Researcher: The target is a DUF2218 domain-containing protein from Alphaproteobacteria: MNPAQSDVATPHASRYLSQLLKHFAHKLPVEMEEGSGRIAFPAGVCSLAAEPDVLHMRVDAVDDAECGRLMNVVERHLVRFAFRETLSVDWRTAAWSTEP

The starting binder is an antibody Fv, numbered sequentially along each chain: VH: EVQLQESGPSLVKPSQTLSLTCSVTGDSVTKDGSSWIRKFPGNKLEYMGYINEFGRTYYHPSLKSRISITRDTSKNQYYLQLNSVTTEDTATYYCARRYLRYWGQGTSVTVSS VL: DIVLTQSPATLSVTPGDSVSLSCRASQSVRKQLHWYQQKSHESPRLLIKYASTRLSGIPSRFSGSGSGTDFTLSINSVETEDFGMYFCQQGYDDPATFGGGTKLEIK

Here is the predicted structure of the unmutated complex.
């Protein structure tokens, strides 16, 4: 998968968005907008968008191996922040023509 | 403000290669990907392909055998190459950035003998 | 490929009227449906992303709704600057596709 996308059902999408962006901003360039953001990894980028009941996550990378690695990194951090609920994080090959 | 400008020939003969340049100002080509879109006579739009900020390319399946999208980071430019053109490739060609957030003004290309 | 069918093909209205433009997808695109405006002699302009999220700088008279297969772009109190072509676009599945467009014209 590259790009890859997951649309995670949660009533806490905005909080998780903020937590993910703040966490990675300590080590990586992060862009923040109202309800969305981007995390620039060395060989990929994670784009995030929050709607009231859905967190949209997209990973775009230099190759499939890096995309898979970044999918795992982002998912593990999200699941750790979501310690009070069980999230269903399902990844699919994203259309290359849009951003969250 | 990000600005995009397409340039290249307005007339290409059948069987030749169409080559277009997208010049980007106000942002670096390494910060976002770039797309090529064309609009046929009759207002039909087609998303041709995408090159991400790391240089990986994605192409429309119907064009995959004859399209190439490249970039030159030192010139801050993207390039479209479409091989073996026919009259059906006559269209206005656009480059765009942030997927389809920022569009160039378009360049008209006619494929004719 | 996911086919997007826009209707009507043409809307003839007087400034001040409110209108709705339809986009229907051949299969679910969830909320990954985007709306563009193209005025005469101009490039397309992104108005709304993810069915309902209006871009910065887009007038509040534009709004979008829908999910799955049925989507609507609404313009409350059409202004003279709004006349032109409107396209929907899906980014859910490759290849990304556009609708055939709706022309909004002065009556």
């Amino acid at each position: 998968m590259n790009p890859a996308q997951s649309d995670v059902a949660t009533p806490h999408a905005s909080r998780y968005l903020s937590q993910l962006l703040k966490h990675f901003a300590h080590k990586l360039p992060v862009e923040m907008e109202e309800g969305s953001g981007r995390i620039a990894f060395p060989a990929g980028v994670c784009s995030l968008a929050a709607e009231p009941d859905v967190l949209h996550m997209r990973v775009d990378a230099v190759d499939d191996a890096e995309c898979g690695r970044l999918m795992n990194v982002v998912e593990r951090h999200l699941v750790r922040f979501a310690f009070r609920e069980t999230l269903s994080v399902d990844w699919r090959t994203a259309a290359w023509s849009t951003e969250p | 403000e990000v600005q995009l400008q397409e340039s290249g020939p307005s007339l290409v003969k059948p069987s030749q290669t169409l080559s277009l340049t997208c010049s980007v100002t106000g942002d670096s080509v390494t910060k976002d990907g770039s797309s090529w879109i064309r609009k046929f006579p009759g207002n039909k739009l087609e998303y041709m392909g995408y090159i991400n900020e790391f240089g990986r390319t994605y192409y429309h399946p119907s064009l995959k055998s004859r399209i190439s999208i490249t970039r030159d980071t030192s010139k801050n430019q993207y390039y479209l190459q479409l091989n073996s053109v026919t009259t059906e490739d006559t269209a206005t060609y656009y480059c765009a950035r942030r997927y389809l957030r920022y569009w160039g003004q378009g360049t008209s290309v006619t494929v004719s003998s | 490929d996911i086919v997007l069918t826009q209707s009507p093909a043409t809307l003839s209205v007087t400034p001040g009227d409110s209108v709705s433009l339809s986009c229907r997808a051949s299969q679910s695109v969830r909320k990954q449906l985007h709306w563009y405006q193209q005025k005469s002699h101009e490039s397309p302009r992104l108005l709304i992303k993810y069915a309902s999220t209006r871009l910065s700088g887009i007038p509040s008279r534009f709004s979008g709704s829908g999910s799955g297969t049925d989507f609507t772009l609404s313009i409350n109190s059409v202004e003279t600057e709004d006349f032109g072509m409107y396209f929907c676009q899906q980014g859910y599945d490759d290849p990304a596709t556009f609708g055939g467009g709706t022309k909004l014209e002065i009556k």

What is the site like?

Modeller: It combines a strand surface bearing charged residues, a loop patch around Ala43 and Val62, and the target's tail from Arg92 to Pro100. The structures, and every verdict on whether binding rises, falls or holds, are computed rather than measured.

Researcher: What does heavy-chain Arg56 to Lys do?

Modeller: The predicted effect is neutral, so the starting design stays. This CDR-H2 position loses its salt bridge to target Asp64, and lysine only grazes Asn2 and Val62. New polar contacts elsewhere may compensate.

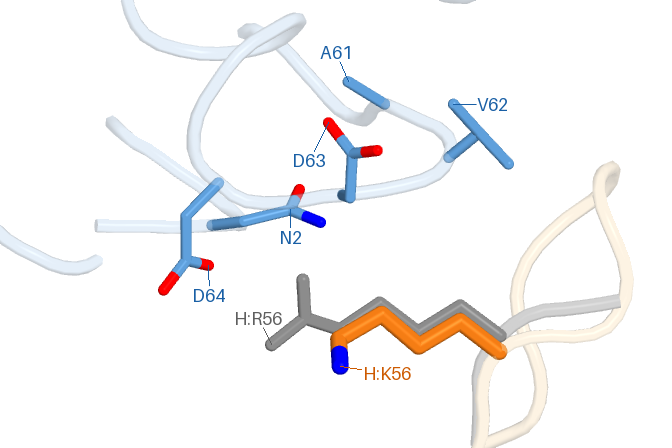
Heavy-chain Arg56 to Lys near target Asn2, Val62 and Asp64, with the old side chain gray, the new one orange and target residues blue. Only one of the repeated predictions is pictured each time, with dashes for its possible hydrogen bonds; the description keeps to bonds found in a majority of the models.

Researcher: What about heavy-chain Thr30 to Asp and Glu53 to Met, with light-chain Gln32 to Arg?

Modeller: The predicted effect is positive, making this the best design so far. In CDR-L1, glutamine only brushed the target, whereas arginine lies against Gln5, forms a salt bridge with Asp7 and hydrogen-bonds to the Glu99 backbone. Heavy-chain Met53 trades a salt bridge to target Arg38 for nonpolar contact with Val45, while position 30 stays off the interface. All three carry forward, with the credit undivided.

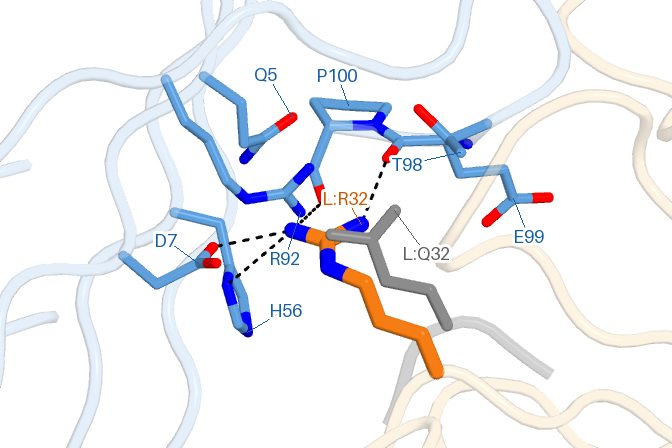
Light-chain Gln32 to Arg near target Gln5, Asp7 and Glu99.

Researcher: Suppose we revert heavy-chain Met53 to Glu and light-chain Arg32 to Gln?

Modeller: That has a negative predicted effect and is dropped. Glutamate regains target Arg38, but the Val45 contact and the arginine's bonds disappear. Heavy-chain Asp30 remains, so the earlier gain probably depends on one or both reverted positions.

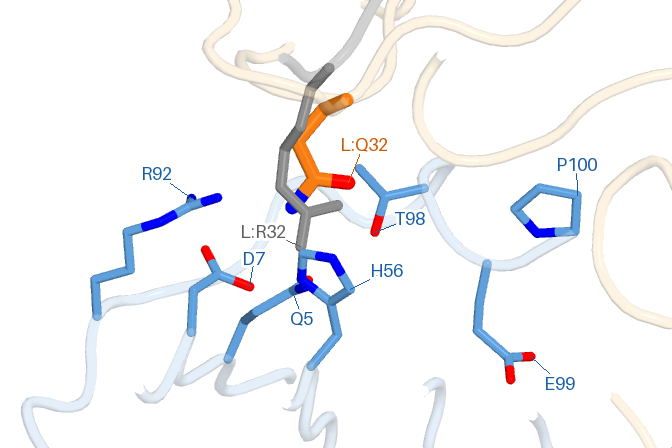
Light-chain Arg32 to Gln near target Gln5, Asp7 and Arg92.

Researcher: And light-chain Arg32 to Gln with heavy-chain Tyr58 to Phe?

Modeller: The prediction is essentially unchanged, and neither is kept. Glutamine now hydrogen-bonds to target Gln5 and Asp7, perhaps standing in for arginine. Phenylalanine keeps the ring contacts with target Pro3 and Trp96 but lacks the hydroxyl that reached the Asn2 backbone, where heavy-chain Arg56 bonds instead.

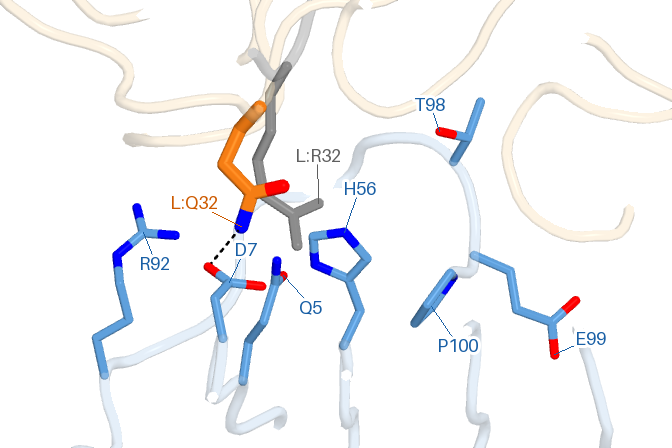
Light-chain Arg32 to Gln beside target Gln5 and Asp7.

Researcher: How does a step with heavy-chain Asp32 to Trp and Met53 to Trp fare?

Modeller: Its predicted effect is neutral, so it is set aside. Trp32 in CDR-H1 leans on target Arg38, which aspartate hardly reached. Trp53 extends beyond Val45 to cover Ala43, Gly44 and Val62. However, heavy-chain Phe54 loses target Gly44 and heavy-chain Arg56 loses Asn2 and Asp64, so the bulk may simply displace its neighbours.

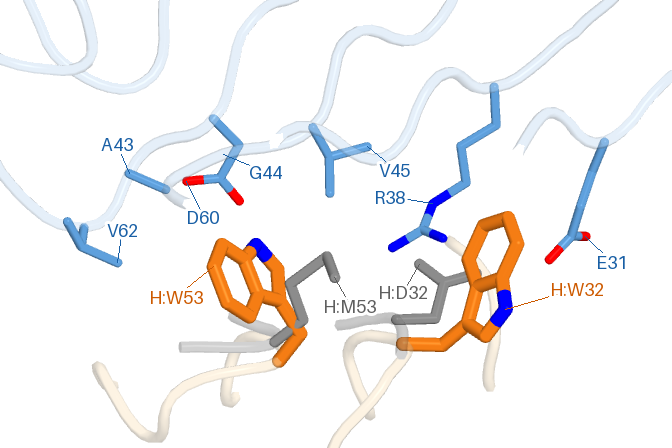
Heavy-chain Asp32 to Trp and Met53 to Trp near target Arg38, Ala43, Val45 and Val62.

Researcher: What of heavy-chain Arg56 to Phe and Tyr99 to Glu, plus light-chain Gly91 to Val?

Modeller: Together they have no clear predicted effect and are not adopted. Phe56 exchanges target Asn2 and Asp64 for Val62. In CDR-H3, glutamate still meets target Glu99 and Pro100 but loses tyrosine's contacts with Arg58, Asp60 and Thr98. Valine in CDR-L3 reaches target Ser97 and Glu99, possibly offsetting those losses.

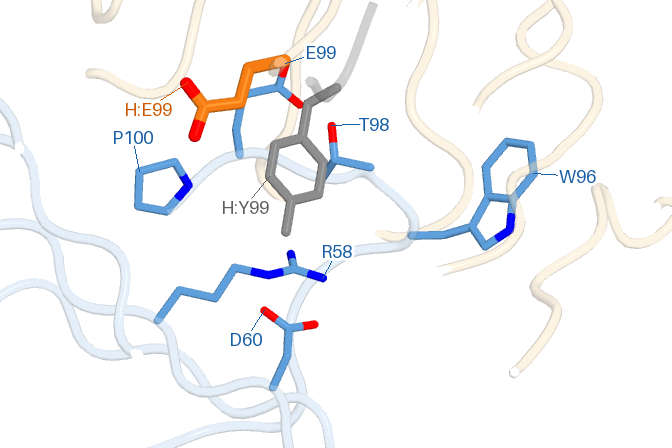
Heavy-chain Tyr99 to Glu near target Arg58, Asp60, Glu99 and Pro100.

Researcher: How about heavy-chain Asn52 to Phe with light-chain Lys49 to Tyr?

Modeller: The predicted effect is negative, so both are discarded. Asparagine lightly touched target Ala61, while phenylalanine rests against Asp60, plausibly a poor match between a nonpolar ring and a carboxylate. At framework position 49, lysine had no lasting contact and tyrosine only skims target Glu99. Either mutation could be responsible.

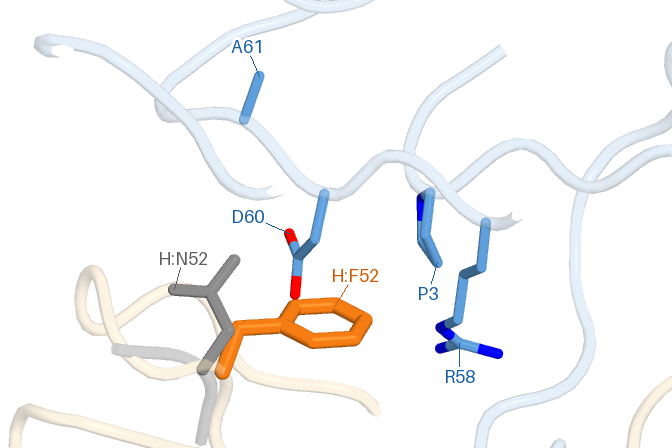
Heavy-chain Asn52 to Phe near target Asp60 and Ala61.

Researcher: And light-chain Leu55 to Met alone?

Modeller: It is neutral in the prediction and is not retained. Neither side chain engages the target from this CDR-L2 position, so there is presumably little to gain or lose.

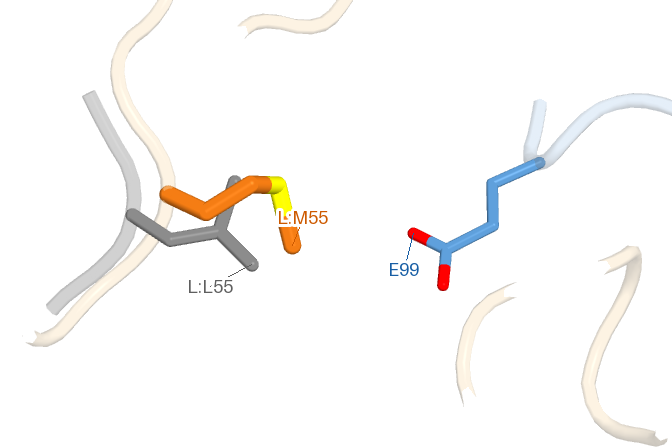
Light-chain Leu55 to Met, shown with target Glu99.

Researcher: What happens with heavy-chain Phe54 to Tyr and light-chain Arg32 to Thr?

Modeller: The pair is negative in its predicted effect and is left behind. Tyrosine keeps phenylalanine's place on target Ala43, Gly44, Ala61 and Val62, adding a hydrogen bond to the Gly44 backbone. The short threonine gives up Gln5, Asp7 and Glu99 and just brushes Thr98. The extra bond does not rescue the pair, but neither mutation is isolated.

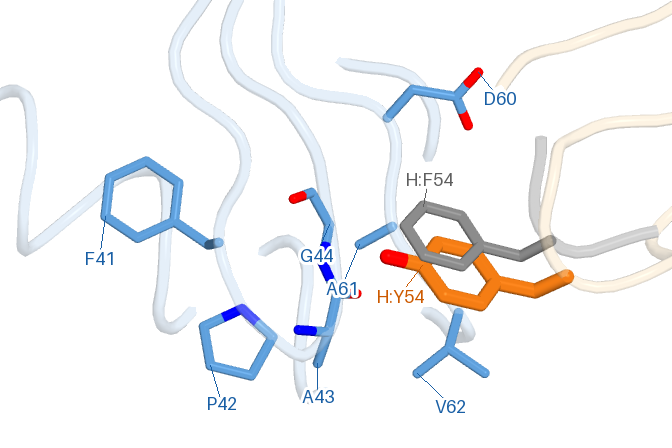
Heavy-chain Phe54 to Tyr near target Ala43, Gly44, Ala61 and Val62.

Researcher: What about light-chain Arg32 to Asn, Tyr50 to Lys and Ala96 to His?

Modeller: The predicted effect is strongly negative, and none carries forward. Asparagine loses target Gln5 and Asp7. Lysine in CDR-L2 gives up tyrosine's packing against Glu51, His56 and Pro100, while bonding to the Glu99 and Pro100 backbone. Histidine presses against target Ala95 and Ser97, where alanine had a backbone hydrogen bond to Ser97. Heavy-chain Tyr99 also loses target Arg58 and Asp60. The blame cannot be assigned from this step.

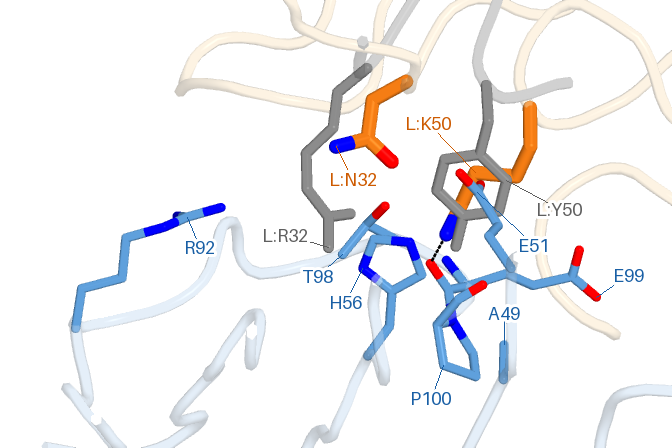
Light-chain Tyr50 to Lys and Arg32 to Asn near target Glu51, His56, Glu99 and Pro100.

Researcher: And light-chain Arg32 to Thr with Gln89 to Thr?

Modeller: Here the predicted effect is neutral, and the best design so far stands. Thr32 again loses arginine's bonds, and Thr89 drops a faint contact with target Ser97. Light-chain Tyr50 picks up a hydrogen bond to target Gln5, which may help. The arginine appears replaceable in some settings.

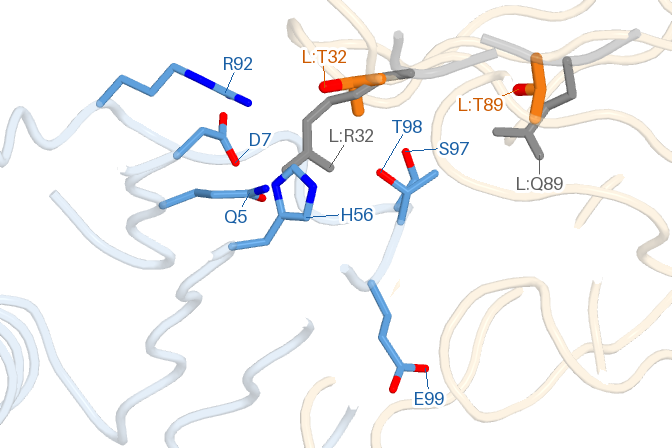
Light-chain Arg32 to Thr and Gln89 to Thr near target Gln5, Asp7, Arg92 and Ser97.

Researcher: What does light-chain Tyr50 to Lys do by itself?

Modeller: It has a strongly positive predicted effect and gives the new best design so far. Lysine sheds the ring's packing but keeps a hydrogen bond to the target's Pro100 backbone, and neighbouring light-chain Lys49 gains a salt bridge to Glu99. A flexible, positive side chain may suit this acidic region better. The earlier drop therefore probably came from the accompanying mutations, or their combination with this lysine.

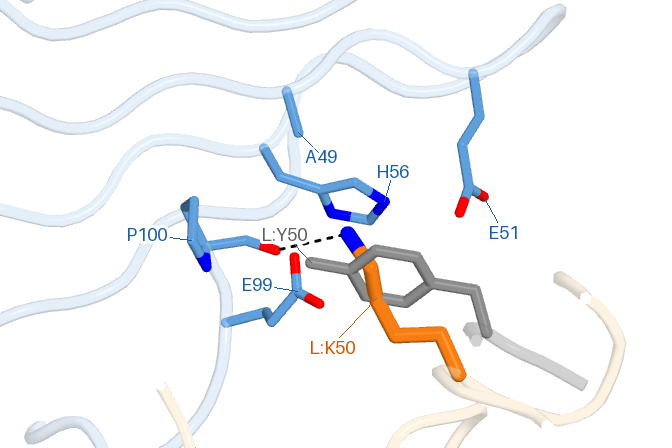
Light-chain Tyr50 to Lys near target Glu51, His56, Glu99 and Pro100.

Researcher: How does heavy-chain Gly33 to Asp compare?

Modeller: The predicted effect is negative, so glycine stays. It made no contact from its place in CDR-H1. Aspartate hydrogen-bonds to target Ser97 but brings its negative charge near Asp60, and heavy-chain Asn52 and Met53 lose their contacts with Ala61 and Asp60. Repulsion probably outweighs the new bond.

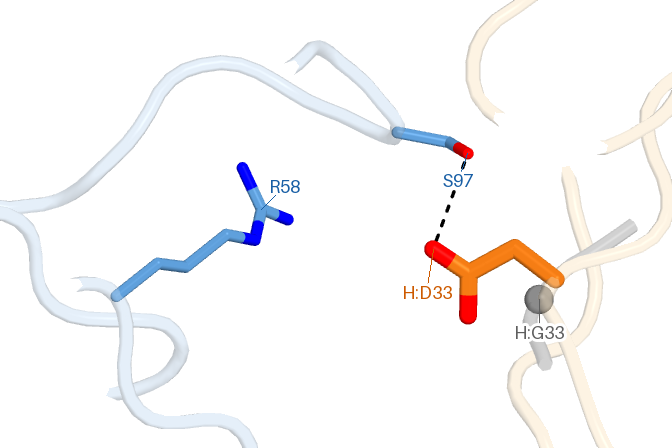
Heavy-chain Gly33 to Asp near target Arg58 and Ser97.

Researcher: And heavy-chain Tyr50 to Asp?

Modeller: The prediction hardly moves, and tyrosine is retained. Aspartate in CDR-H2 still touches target Trp96 but loses Ser97. Heavy-chain Tyr47 leaves Trp96 while heavy-chain Asn52 and Arg56 close in on it, suggesting that neighbours can share the job of covering that ring.

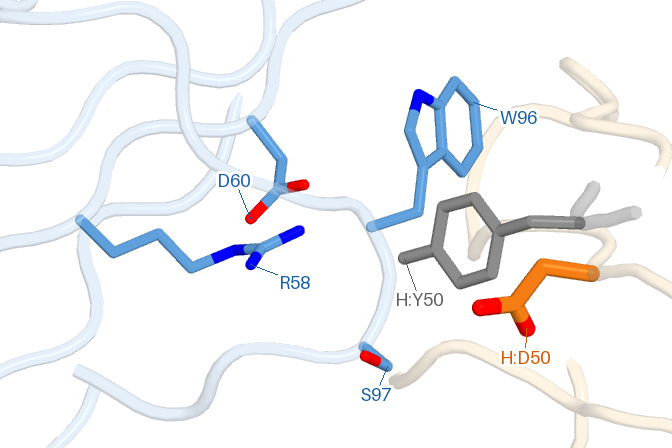
Heavy-chain Tyr50 to Asp beside target Trp96 and Ser97.

Researcher: What about heavy-chain Arg98 to Met with light-chain Pro95 to Ile?

Modeller: The predicted effect is positive, and both are kept. Methionine makes no lasting contact but removes a CDR-H3 positive charge from beside target Arg38. In CDR-L3, isoleucine sits against target Trp96, which proline scarcely reached, and heavy-chain Tyr50 gains a hydrogen bond to the Trp96 backbone. Less repulsion, better packing or both could explain the gain.

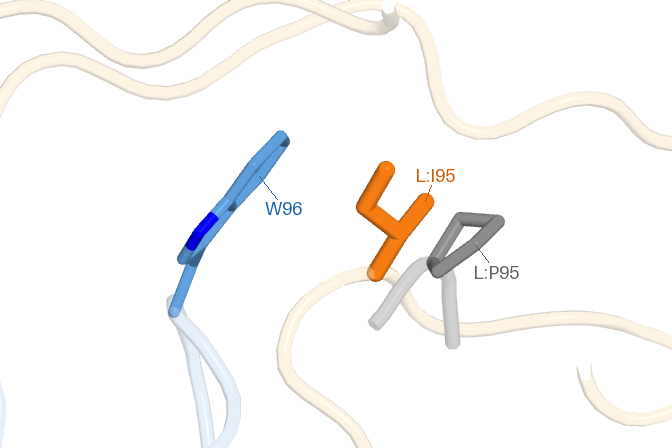
Light-chain Pro95 to Ile beside target Trp96.

Researcher: Which design comes out best overall?

Modeller: That one, with a strongly positive predicted effect relative to the start and a confidently modelled interface. It carries heavy-chain Thr30 to Asp, Glu53 to Met and Arg98 to Met, and light-chain Gln32 to Arg, Tyr50 to Lys and Pro95 to Ile.

Its sequence is: VH: EVQLQESGPSLVKPSQTLSLTCSVTGDSVDKDGSSWIRKFPGNKLEYMGYINMFGRTYYHPSLKSRISITRDTSKNQYYLQLNSVTTEDTATYYCARMYLRYWGQGTSVTVSS VL: DIVLTQSPATLSVTPGDSVSLSCRASQSVRKRLHWYQQKSHESPRLLIKKASTRLSGIPSRFSGSGSGTDFTLSINSVETEDFGMYFCQQGYDDIATFGGGTKLEIK

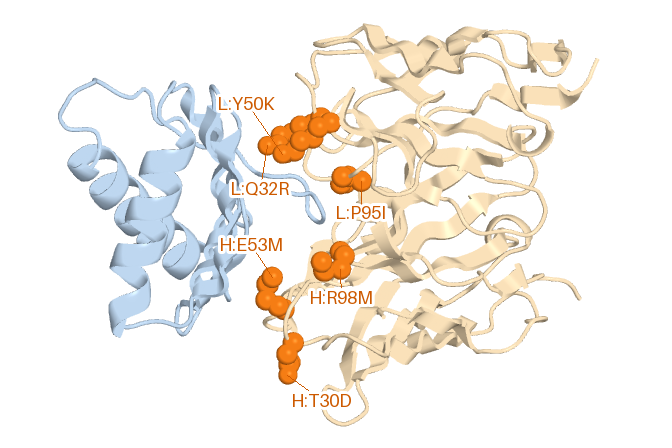
The whole final complex, with the target pale blue, the binder pale orange and side chains that differ from the start as orange spheres.

Researcher: So what does this target want from a binder?

Modeller: The predictions favor positive light-chain side chains facing its acidic residues and the end of its tail: Arg30 and Arg32 toward Asp7, Lys49 toward Glu99, and Lys50 at the Pro100 backbone. Lys50 has the clearest individual support, though only with Arg32 and Ala96 also present in the light chain.

They also favor aromatic and nonpolar cover for target Trp96, from heavy-chain Tyr47, Tyr50 and Tyr58 and light-chain Ile95. Heavy-chain Phe54 covers the Ala43 and Val62 patch, and heavy-chain Tyr99 follows the tail. Heavy-chain Arg56 pairs with target Asp64, although several of these contacts tolerate substitution.

They argue against an acidic residue at heavy-chain 33, near target Asp60. More tentatively, since these appear only in combinations, avoid a bulky ring at heavy-chain 52 or light-chain 96, and arginine at heavy-chain 98 beside target Arg38.